# An antibody Fv against the TsaE protein of Acidaminobacter

The Fv covered a broad surface of TsaE, a tRNA threonylcarbamoyladenosine biosynthesis protein. VH lay mainly across the edge of a β-sheet and a nearby helix, while VL reached over a group of loops and their aromatic side chains. All structures and binding outcomes here were computed, and none was measured.

Target: MNLIINSVEAMQRFGHFLAGWLESGAVVALTGDLGAGKTTLSQSIAAGLGVKEDVTSPTFALMNVYSTTSGMEVYHFDVYRILDPSEMEDIGFDDFVYGKGVSLIEWAGMIEPMVPETALWIEIGYGFEAEERYLRLSSPSIETRAKIKVLIEAFKEEVACS

Starting Fv: VH: QVQLVQSGSELKKPGASVKVSCKASGYTFDDSLIHWVRQAPGQGLEWMGWILDDPVITTYADDFKGRFVFSLDTSVSTAYLQISSLKAEDTAVYYCARKDFKLSALYYWGQGTLVTVSS VL: DIVMTQSPLSLPVTPGEPASISCKSSQSLLDSEYGISALAWYLQKPGQSPQLLIYWGSTRASGVPDRFSGSGSGTDFTLKISRVEAEDVGVYYCKQEMPHNAFGQGTKLEIK

In silico complex, binder last:
């Protein structure tokens, strides 16, 4: 399932919209082109979930934990620097992604075998125009793919009505 | 493992049409974004554009807007390049290519399809 | 449009000797957040499809020998082969991975 995003503001709108569809235990796995907007989308999803503090990519720390206004936690991972899978085990990765919070994983392709099968994968790539991006949404899970279809249809209707 | 298998070589006359196929196979996420690259005889690689399914979205480099049409049939995991009103200058090898899921670069390449246009 | 310019276009090399290929981009390819560039190197051996050698400016693709190295940042990039082997014959292309997806002209490496 694909979307075209024409600006940073549109990426932020999608992130806020997606946040409303993420339940306890949801995992969002981000990949794609350099500088395409993985962090922008992560920040927008976190904001939409009710994180009030500034969200920054934990490139060196691997993970940051944020609280939301509802009391649910957001786990923000950046695995760009991973050299050895044991680093993920050392931080208790499974406890977070199979837990009750929402996980946002930048550079998730680096650890693909460790990502839950139910994860929503979003690839962010450059379109033709300078600010244009494509989002490609997928999952190994048939159940999650069905939810993606409904989410995309709802987002297109929201954009058409604004 | 991802593989891209293209249709066989084609010999055409000027003014005809050709349709090159590129079939994807392997155990990955269903990755339907396909790039097309041209290489005329003795020349370098030219990026032609890419196609994305669901919905279908296409991007063409300026030199390939018009007679070059990308399409997809997701039911058989196959991308197509159709060239209409063939000219002698369309003689080239046409490659399909795809990014690796983890990389920002074209890791998977088809074997290429030679299209020859001559009287 | 981003223009990618390679030099030299032809590179005869004696086996066992080093080789160096330059690629220049008309615009910066740097991702300042991670300090890496959206630049890849491909090798097309005679009669074969292109194959990825280097991505992100300097990262070797899986299975690529250590004698290949990529360096440079922003607009100026270099591919080095520390010790050329007969199997390294072919045409080397740099490619920017940003909008418009431009290839360089190619550098033909030949055994002298």
């Amino acid at each position: 399932m694909n979307l075209i995003i024409n600006s940073v503001e549109a990426m932020q709108r999608f992130g806020h919209f997606l946040a409303g569809w993420l339940e306890s235990g949801a995992v969002v796995a981000l990949t794609g082109d350099l500088g395409a907007g993985k962090t922008t989308l992560s920040q927008s999803i976190a904001a939409g979930l009710g994180v009030k503090e500034d969200v920054t990519s934990p490139t060196f720390a691997l993970m940051n934990v944020y609280s939301t206004t509802s009391g649910m936690e957001v786990y923000h991972f950046d695995v760009y620097r991973i050299l050895d899978p044991s680093e993920m085990e050392d931080i208790g990765f499974d406890d977070f992604v199979y837990g009750k919070g929402v996980s946002l994983i930048e550079w998730a392709g680096m650890i693909e075998p460790m990502v839950p099968e139910t994860a929503l994968w979003i690839e962010i790539g450059y379109g033709f125009e300078a600010e244009e991006r494509y989002l490609r949404l997928s999952s190994p899970s048939i159940e999650t793919r069905a939810k993606i279809k409904v989410l995309i249809e709802a987002f297109k209707e929201e954009v058409a009505c604004s | 493992q991802v593989q891209l298998v293209q249709s066989g070589s084609e010999l055409k006359k000027p003014g005809a049409s050709v349709k090159v196929s590129c079939k994807a196979s392997g155990y990955t996420f269903d990755d339907s974004l396909i790039h097309w690259v041209r290489q005329a005889p003795g020349q370098g690689l030219e990026w032609m554009g890419w196609i994305l399914d669901d919905p279908v979205i296409t991007t063409y480099a300026d030199d390939f807007k018009g007679r070059f049409v990308f399409s997809l049939d997701t039911s058989v995991s196959t991308a197509y390049l159709q060239i209409s009103s063939l000219k002698a200058e369309d003689t080239a090898v046409y490659y399909c290519a795809r990014k690796d899921f983890k990389l920002s670069a074209l890791y998977y390449w088809g074997q290429g399809t030679l299209v020859t246009v001559s009287s | 449009d981003i223009v990618m310019t390679q030099s030299p276009l032809s590179l005869p090399v004696t086996p066992g000797e080093p080789a160096s290929i330059s690629c220049k981009s008309s615009q910066s390819l740097l991702d300042s957040e991670y300090g890496i560039s959206a630049l890849a190197w491909y090798l097309q051996k005679p009669g074969q499809s292109p194959q990825l050698l280097i991505y992100w400016g300097s990262t070797r693709a899986s299975g690529v020998p250590d004698r290949f190295s990529g360096s440079g940042s922003g607009t100026d990039f270099t591919l080095k082969i520390s010790r050329v082997e007969a199997e390294d014959v072919g045409v080397y292309y740099c490619k920017q991975e940003m909008p418009h997806n431009a290839f360089g002209q190619g550098t033909k490496l030949e055994i002298k």

Numbering is sequential along each chain, not by an antibody scheme. Binder residues are marked VH or VL, and unmarked residues are the target's.

## Around Leu34, Tyr80 and Trp107

With VH F29I+L52F+F101Y and VL Y34F, predicted binding came out far weaker than for the starting Fv. No reliable pose emerged, so the cause was unclear. Phenylalanine lacks the hydroxyl available to VL Tyr34 for its hydrogen bonds to Asp78 and Trp107, but three VH contact residues changed too.

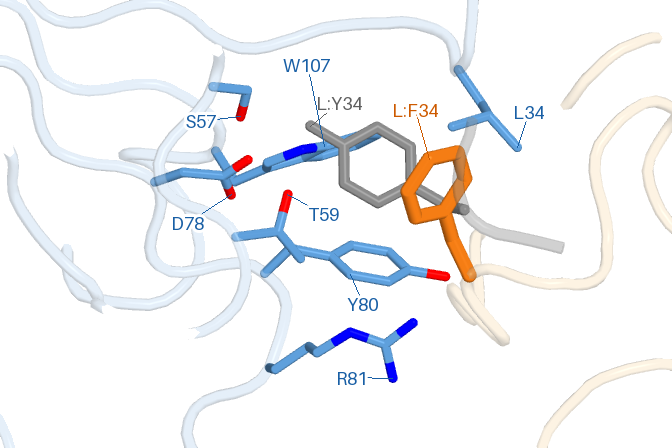
VL Y34F near Asp78, Tyr80 and Trp107, with the old side chain gray, the new one orange and target residues blue, as in all close-ups. Each close-up shows one of several predicted models, with close polar atoms joined by dashes; the text goes by what most predictions agree on, which may be fewer bonds.

Scoring of VH S104D with VL Y34V placed it far below the starting Fv in predicted binding. VH Asp104 put a negative charge beside Asp33. VL Val34 still touched Tyr80 and Trp107 but lost the tyrosine's hydrogen bonds to Asp78 and Trp107. Either change could have been costly.

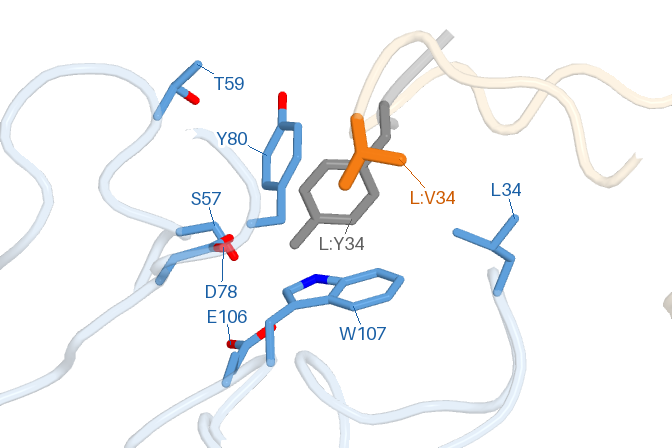
VL Y34V among Asp78, Tyr80 and Trp107.

For VH S104T with VL A38I, predicted affinity declined sharply. Both original residues had only grazed the loop around Leu34. Their β-branched replacements may have crowded it, though there was no dependable pose to check.

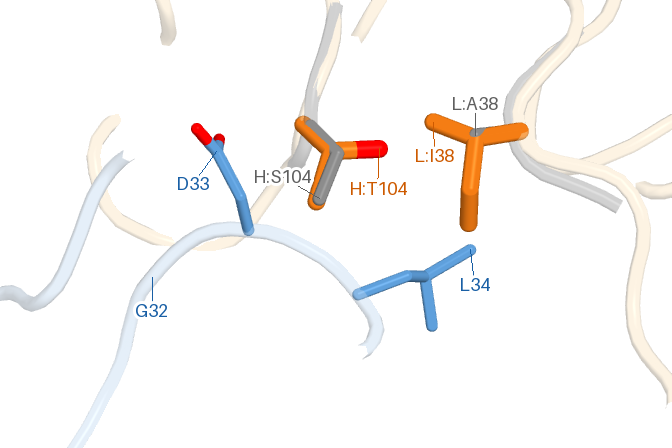
VH S104T and VL A38I beside Gly32, Asp33 and Leu34, with the variant laid onto the earlier pose.

## The Phe128 loop and the Leu34 patch

The design carrying VH L52S and VL H100R was predicted to outperform the starting Fv, and it became the best design so far. VL Arg100 kept the histidine's contact with Phe128 and added a salt bridge to Glu129, a plausible source of the gain. VH Ser52 gave up the leucine's packing against Tyr134 and Arg136 and only brushed Asn2.

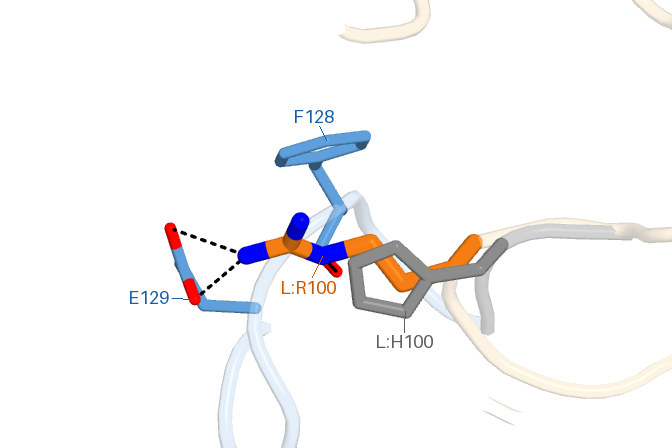
VL H100R beside Phe128 and Glu129.

Adding VH L103N and VL I36L was predicted to make binding stronger again, and both were carried forward. VL Leu36 lay against Leu34 and Tyr80 as the isoleucine had, and VH position 103 made no steady contact before or after. VH Lys102 gained a contact with Met110, so the benefit may have been indirect.

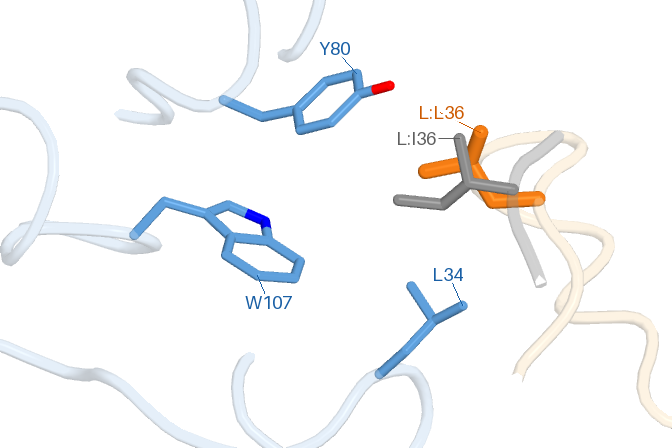
VL I36L near Leu34, Tyr80 and Trp107.

With VH F101G and VL D31E, modelled binding came out weaker than for the best design so far. Glycine removed the ring that had rested on Gly109 and Glu112. The longer VL Glu31 still touched Leu34 but lost the aspartate's hydrogen bond to the Gly35 backbone.

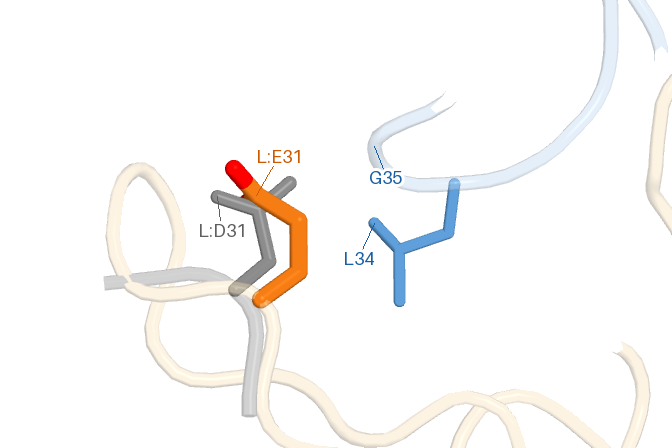
VL D31E beside Leu34 and Gly35.

## The sheet edge and its neighboring loops

Scoring of VH D54M with VL R100W put its predicted binding far below the best design so far. No trustworthy pose was found. Tryptophan could not have kept the salt bridge to Glu129, and methionine replaced a residue whose backbone had paired with Asn2.

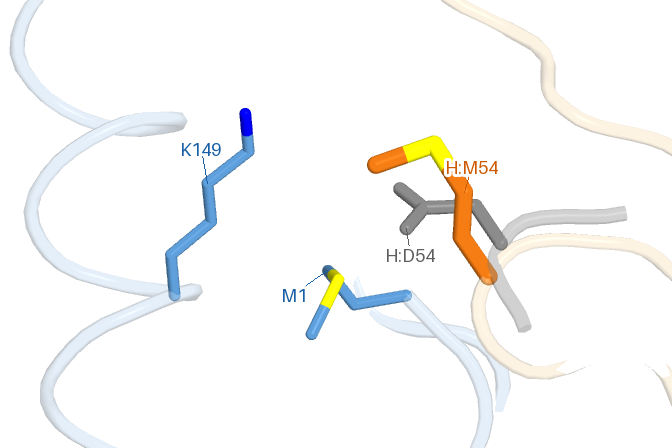
VH D54M near Met1 and Lys149.

With VH F29M and VL E33L, the Fv was expected to be a much looser partner. VH Phe29 had nestled against Trp121, Ser139 and Pro140, whereas methionine reached only Ser138. VL Leu33 lost the glutamate's hydrogen bonds to Thr39 and Ser57 and offered nothing in their place.

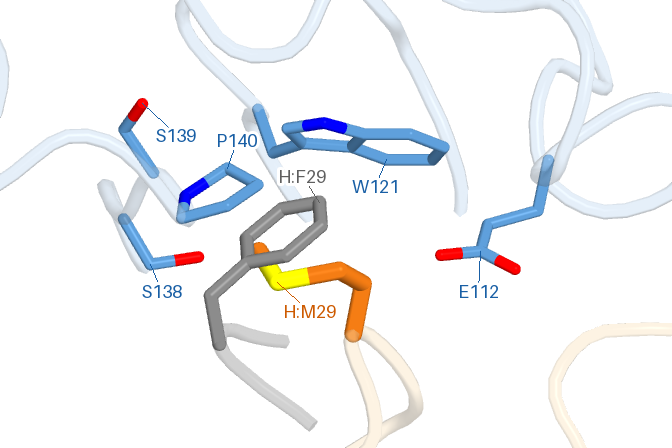
VH F29M near Trp121, Ser138, Ser139 and Pro140, with the old binder laid onto the new pose.

For VH S52V+D53G with VL E33P+P99V, predicted affinity declined. VH Val52 traded a hydrogen bond that the serine had by then formed with Asn2 for simple packing, and VL Pro33 lost the bonds to Thr39 and Ser57. VH Gly53 kept its backbone bond to Asn2 and VL Val99 still met Tyr126 and Ala130, making the lost polar contacts the likelier cause.

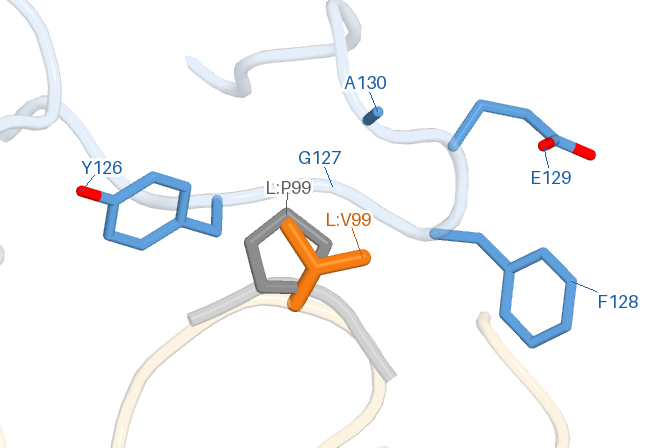
VL P99V beside the loop from Tyr126 to Ala130.

VH D31W with VL A38I was predicted to make binding weaker. VH Trp31 preserved the backbone hydrogen bond to Arg136, and VL Ile38 added packing against Leu34 and Tyr126. However, VL Asp31 lost its bond to Gly35 and VL Tyr34 lost one it had acquired to Glu106, so the extra bulk may have displaced its neighbors.

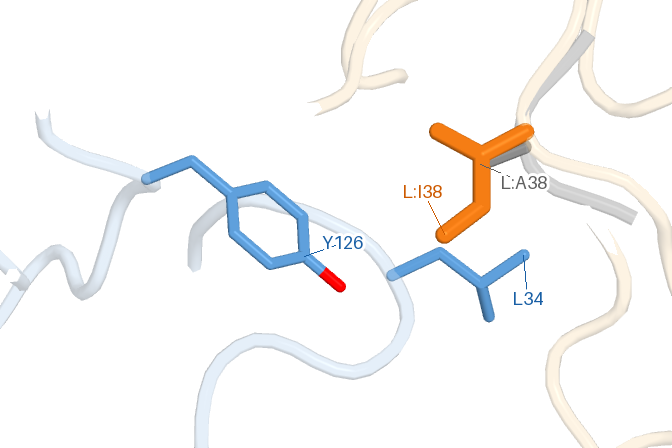
VL A38I beside Leu34 and Tyr126.

## The acidic residues facing CDR-L1 and CDR-H3

The design carrying VH T28I+F101L and VL E33Q+A61D was predicted to outperform the best design so far, and it took that place. VL Glu33 had sat close to Asp78 and Glu106. Glutamine removed that clash of like charges and kept the hydrogen bond to Thr39, though not the one to Ser57. VH Leu101 retained the contact with Glu112, while the other two positions stayed clear of the target. Charge relief was an attractive explanation, but no design isolated it.

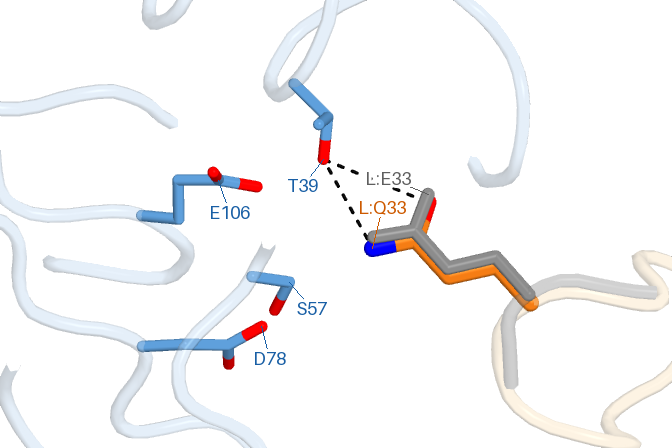
VL E33Q among Thr39, Ser57, Asp78 and Glu106.

With VH D54S+S104N, computed binding came out weaker. VH Ser54 kept the contacts with Met1 and Asn2, and VH Asn104 touched Asp33 as the serine now did. Apart from a hydrogen bond lost between VL Arg100 and the Phe128 backbone, the contacts offered little explanation.

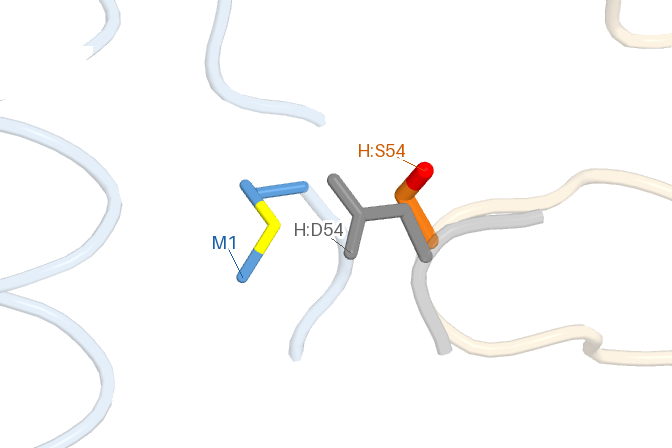
VH D54S beside Met1.

Scoring of VH S52D+P55R+S104K with VL Y34V placed it far below the best design so far in predicted binding. It gave no credible pose. The mutations altered two residues bonded to Asn2, put a long side chain beside Asp33 and removed the VL Tyr34 ring, so no single cause stood out.

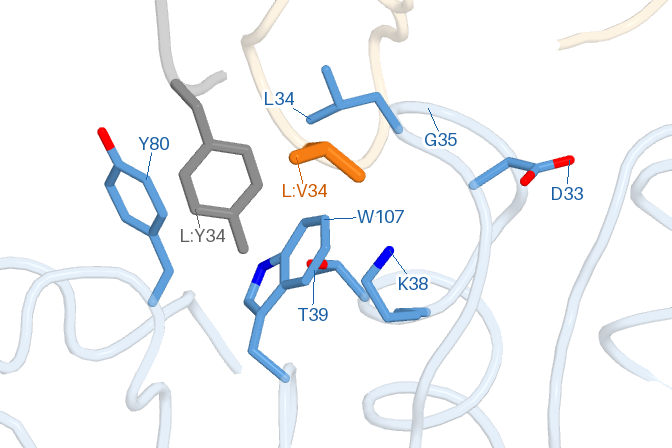
VL Y34V near Leu34, Tyr80 and Trp107, with the variant laid onto the earlier pose.

With VH S32T+L33M+S52G+S104V, the Fv was expected to be an essentially unchanged partner, and the mutations were not kept. VH Thr32 gained a hydrogen bond to Glu123, VH Met33 still lay against Tyr134, and VH Asp53 formed a salt bridge with Arg136. VH Gly52 lost the bond to Asn2 and VH Val104 drew away from Asp33, so gains and losses may have cancelled.

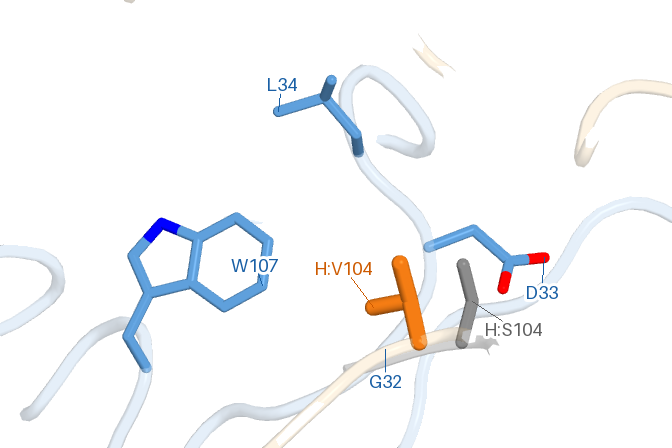
VH S104V near Asp33, Leu34 and Trp107.

## The helix at Glu112

For VH L101W with VL Y34I, predicted affinity fell steeply. VH Trp101 touched more of the target than leucine had, adding Thr31 and Gly109. VL Ile34 kept hydrophobic contacts but lost the hydrogen bonds to Asp78 and Trp107, which again suggested that the tyrosine mattered.

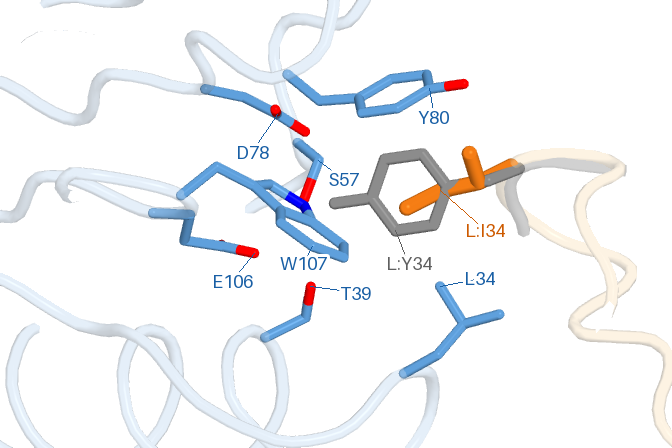
VL Y34I among Leu34, Asp78, Tyr80 and Trp107.

VH L101S with VL E97L was predicted to make binding much weaker. VH Ser101 lost the leucine's contact with Glu112, while VL position 97 only skimmed Asp33 and Tyr126 before and after. VH contacts with Tyr134 and Asn2 also disappeared, hinting at a wider shift.

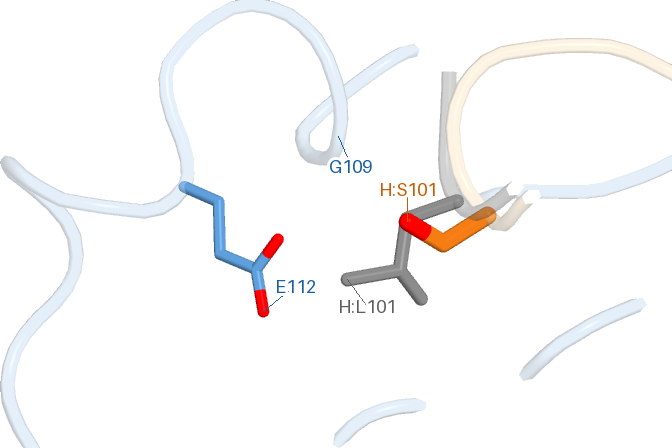
VH L101S near Gly109 and Glu112.

## The whole interface

The best design overall carried VH T28I+L52S+F101L+L103N and VL E33Q+I36L+A61D+H100R. It had a confidently modelled interface and was predicted to bind far better than the starting Fv.

Final Fv: VH: QVQLVQSGSELKKPGASVKVSCKASGYIFDDSLIHWVRQAPGQGLEWMGWISDDPVITTYADDFKGRFVFSLDTSVSTAYLQISSLKAEDTAVYYCARKDLKNSALYYWGQGTLVTVSS VL: DIVMTQSPLSLPVTPGEPASISCKSSQSLLDSQYGLSALAWYLQKPGQSPQLLIYWGSTRDSGVPDRFSGSGSGTDFTLKISRVEAEDVGVYYCKQEMPRNAFGQGTKLEIK

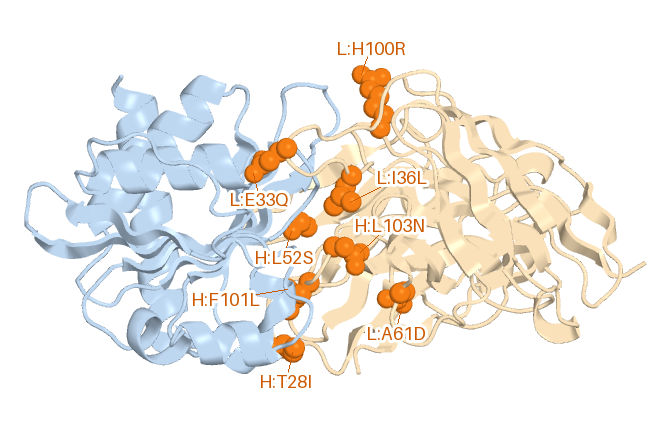
The final complex, with the target pale blue, the binder pale orange and side chains that differ from the start as orange spheres.

Because mutations always came in groups, the preferences at single positions remain inferences. In VL, the predictions favored tyrosine at 34, bonded to Asp78 and Trp107, and every design that replaced it fared far worse. They also favored aspartate at 31 for the Gly35 backbone, neutral but polar glutamine at 33 for Thr39, leucine at 36 against Leu34 and Tyr80, and arginine at 100 for Glu129.

In VH, they favored phenylalanine at 29 against Trp121 and Pro140, a small residue at 52, and a CDR-H2 backbone paired with Asn2. Leucine or phenylalanine suited position 101 beside Glu112, and Lys99 held a salt bridge to Asp33 in both the starting and final models.

The predictions argued against negative charge near Asp33, Asp78 or Glu106, against glycine or serine at VH 101, and against added bulk at VL 38. Extra packing did not appear to make up for lost hydrogen bonds in CDR-L1.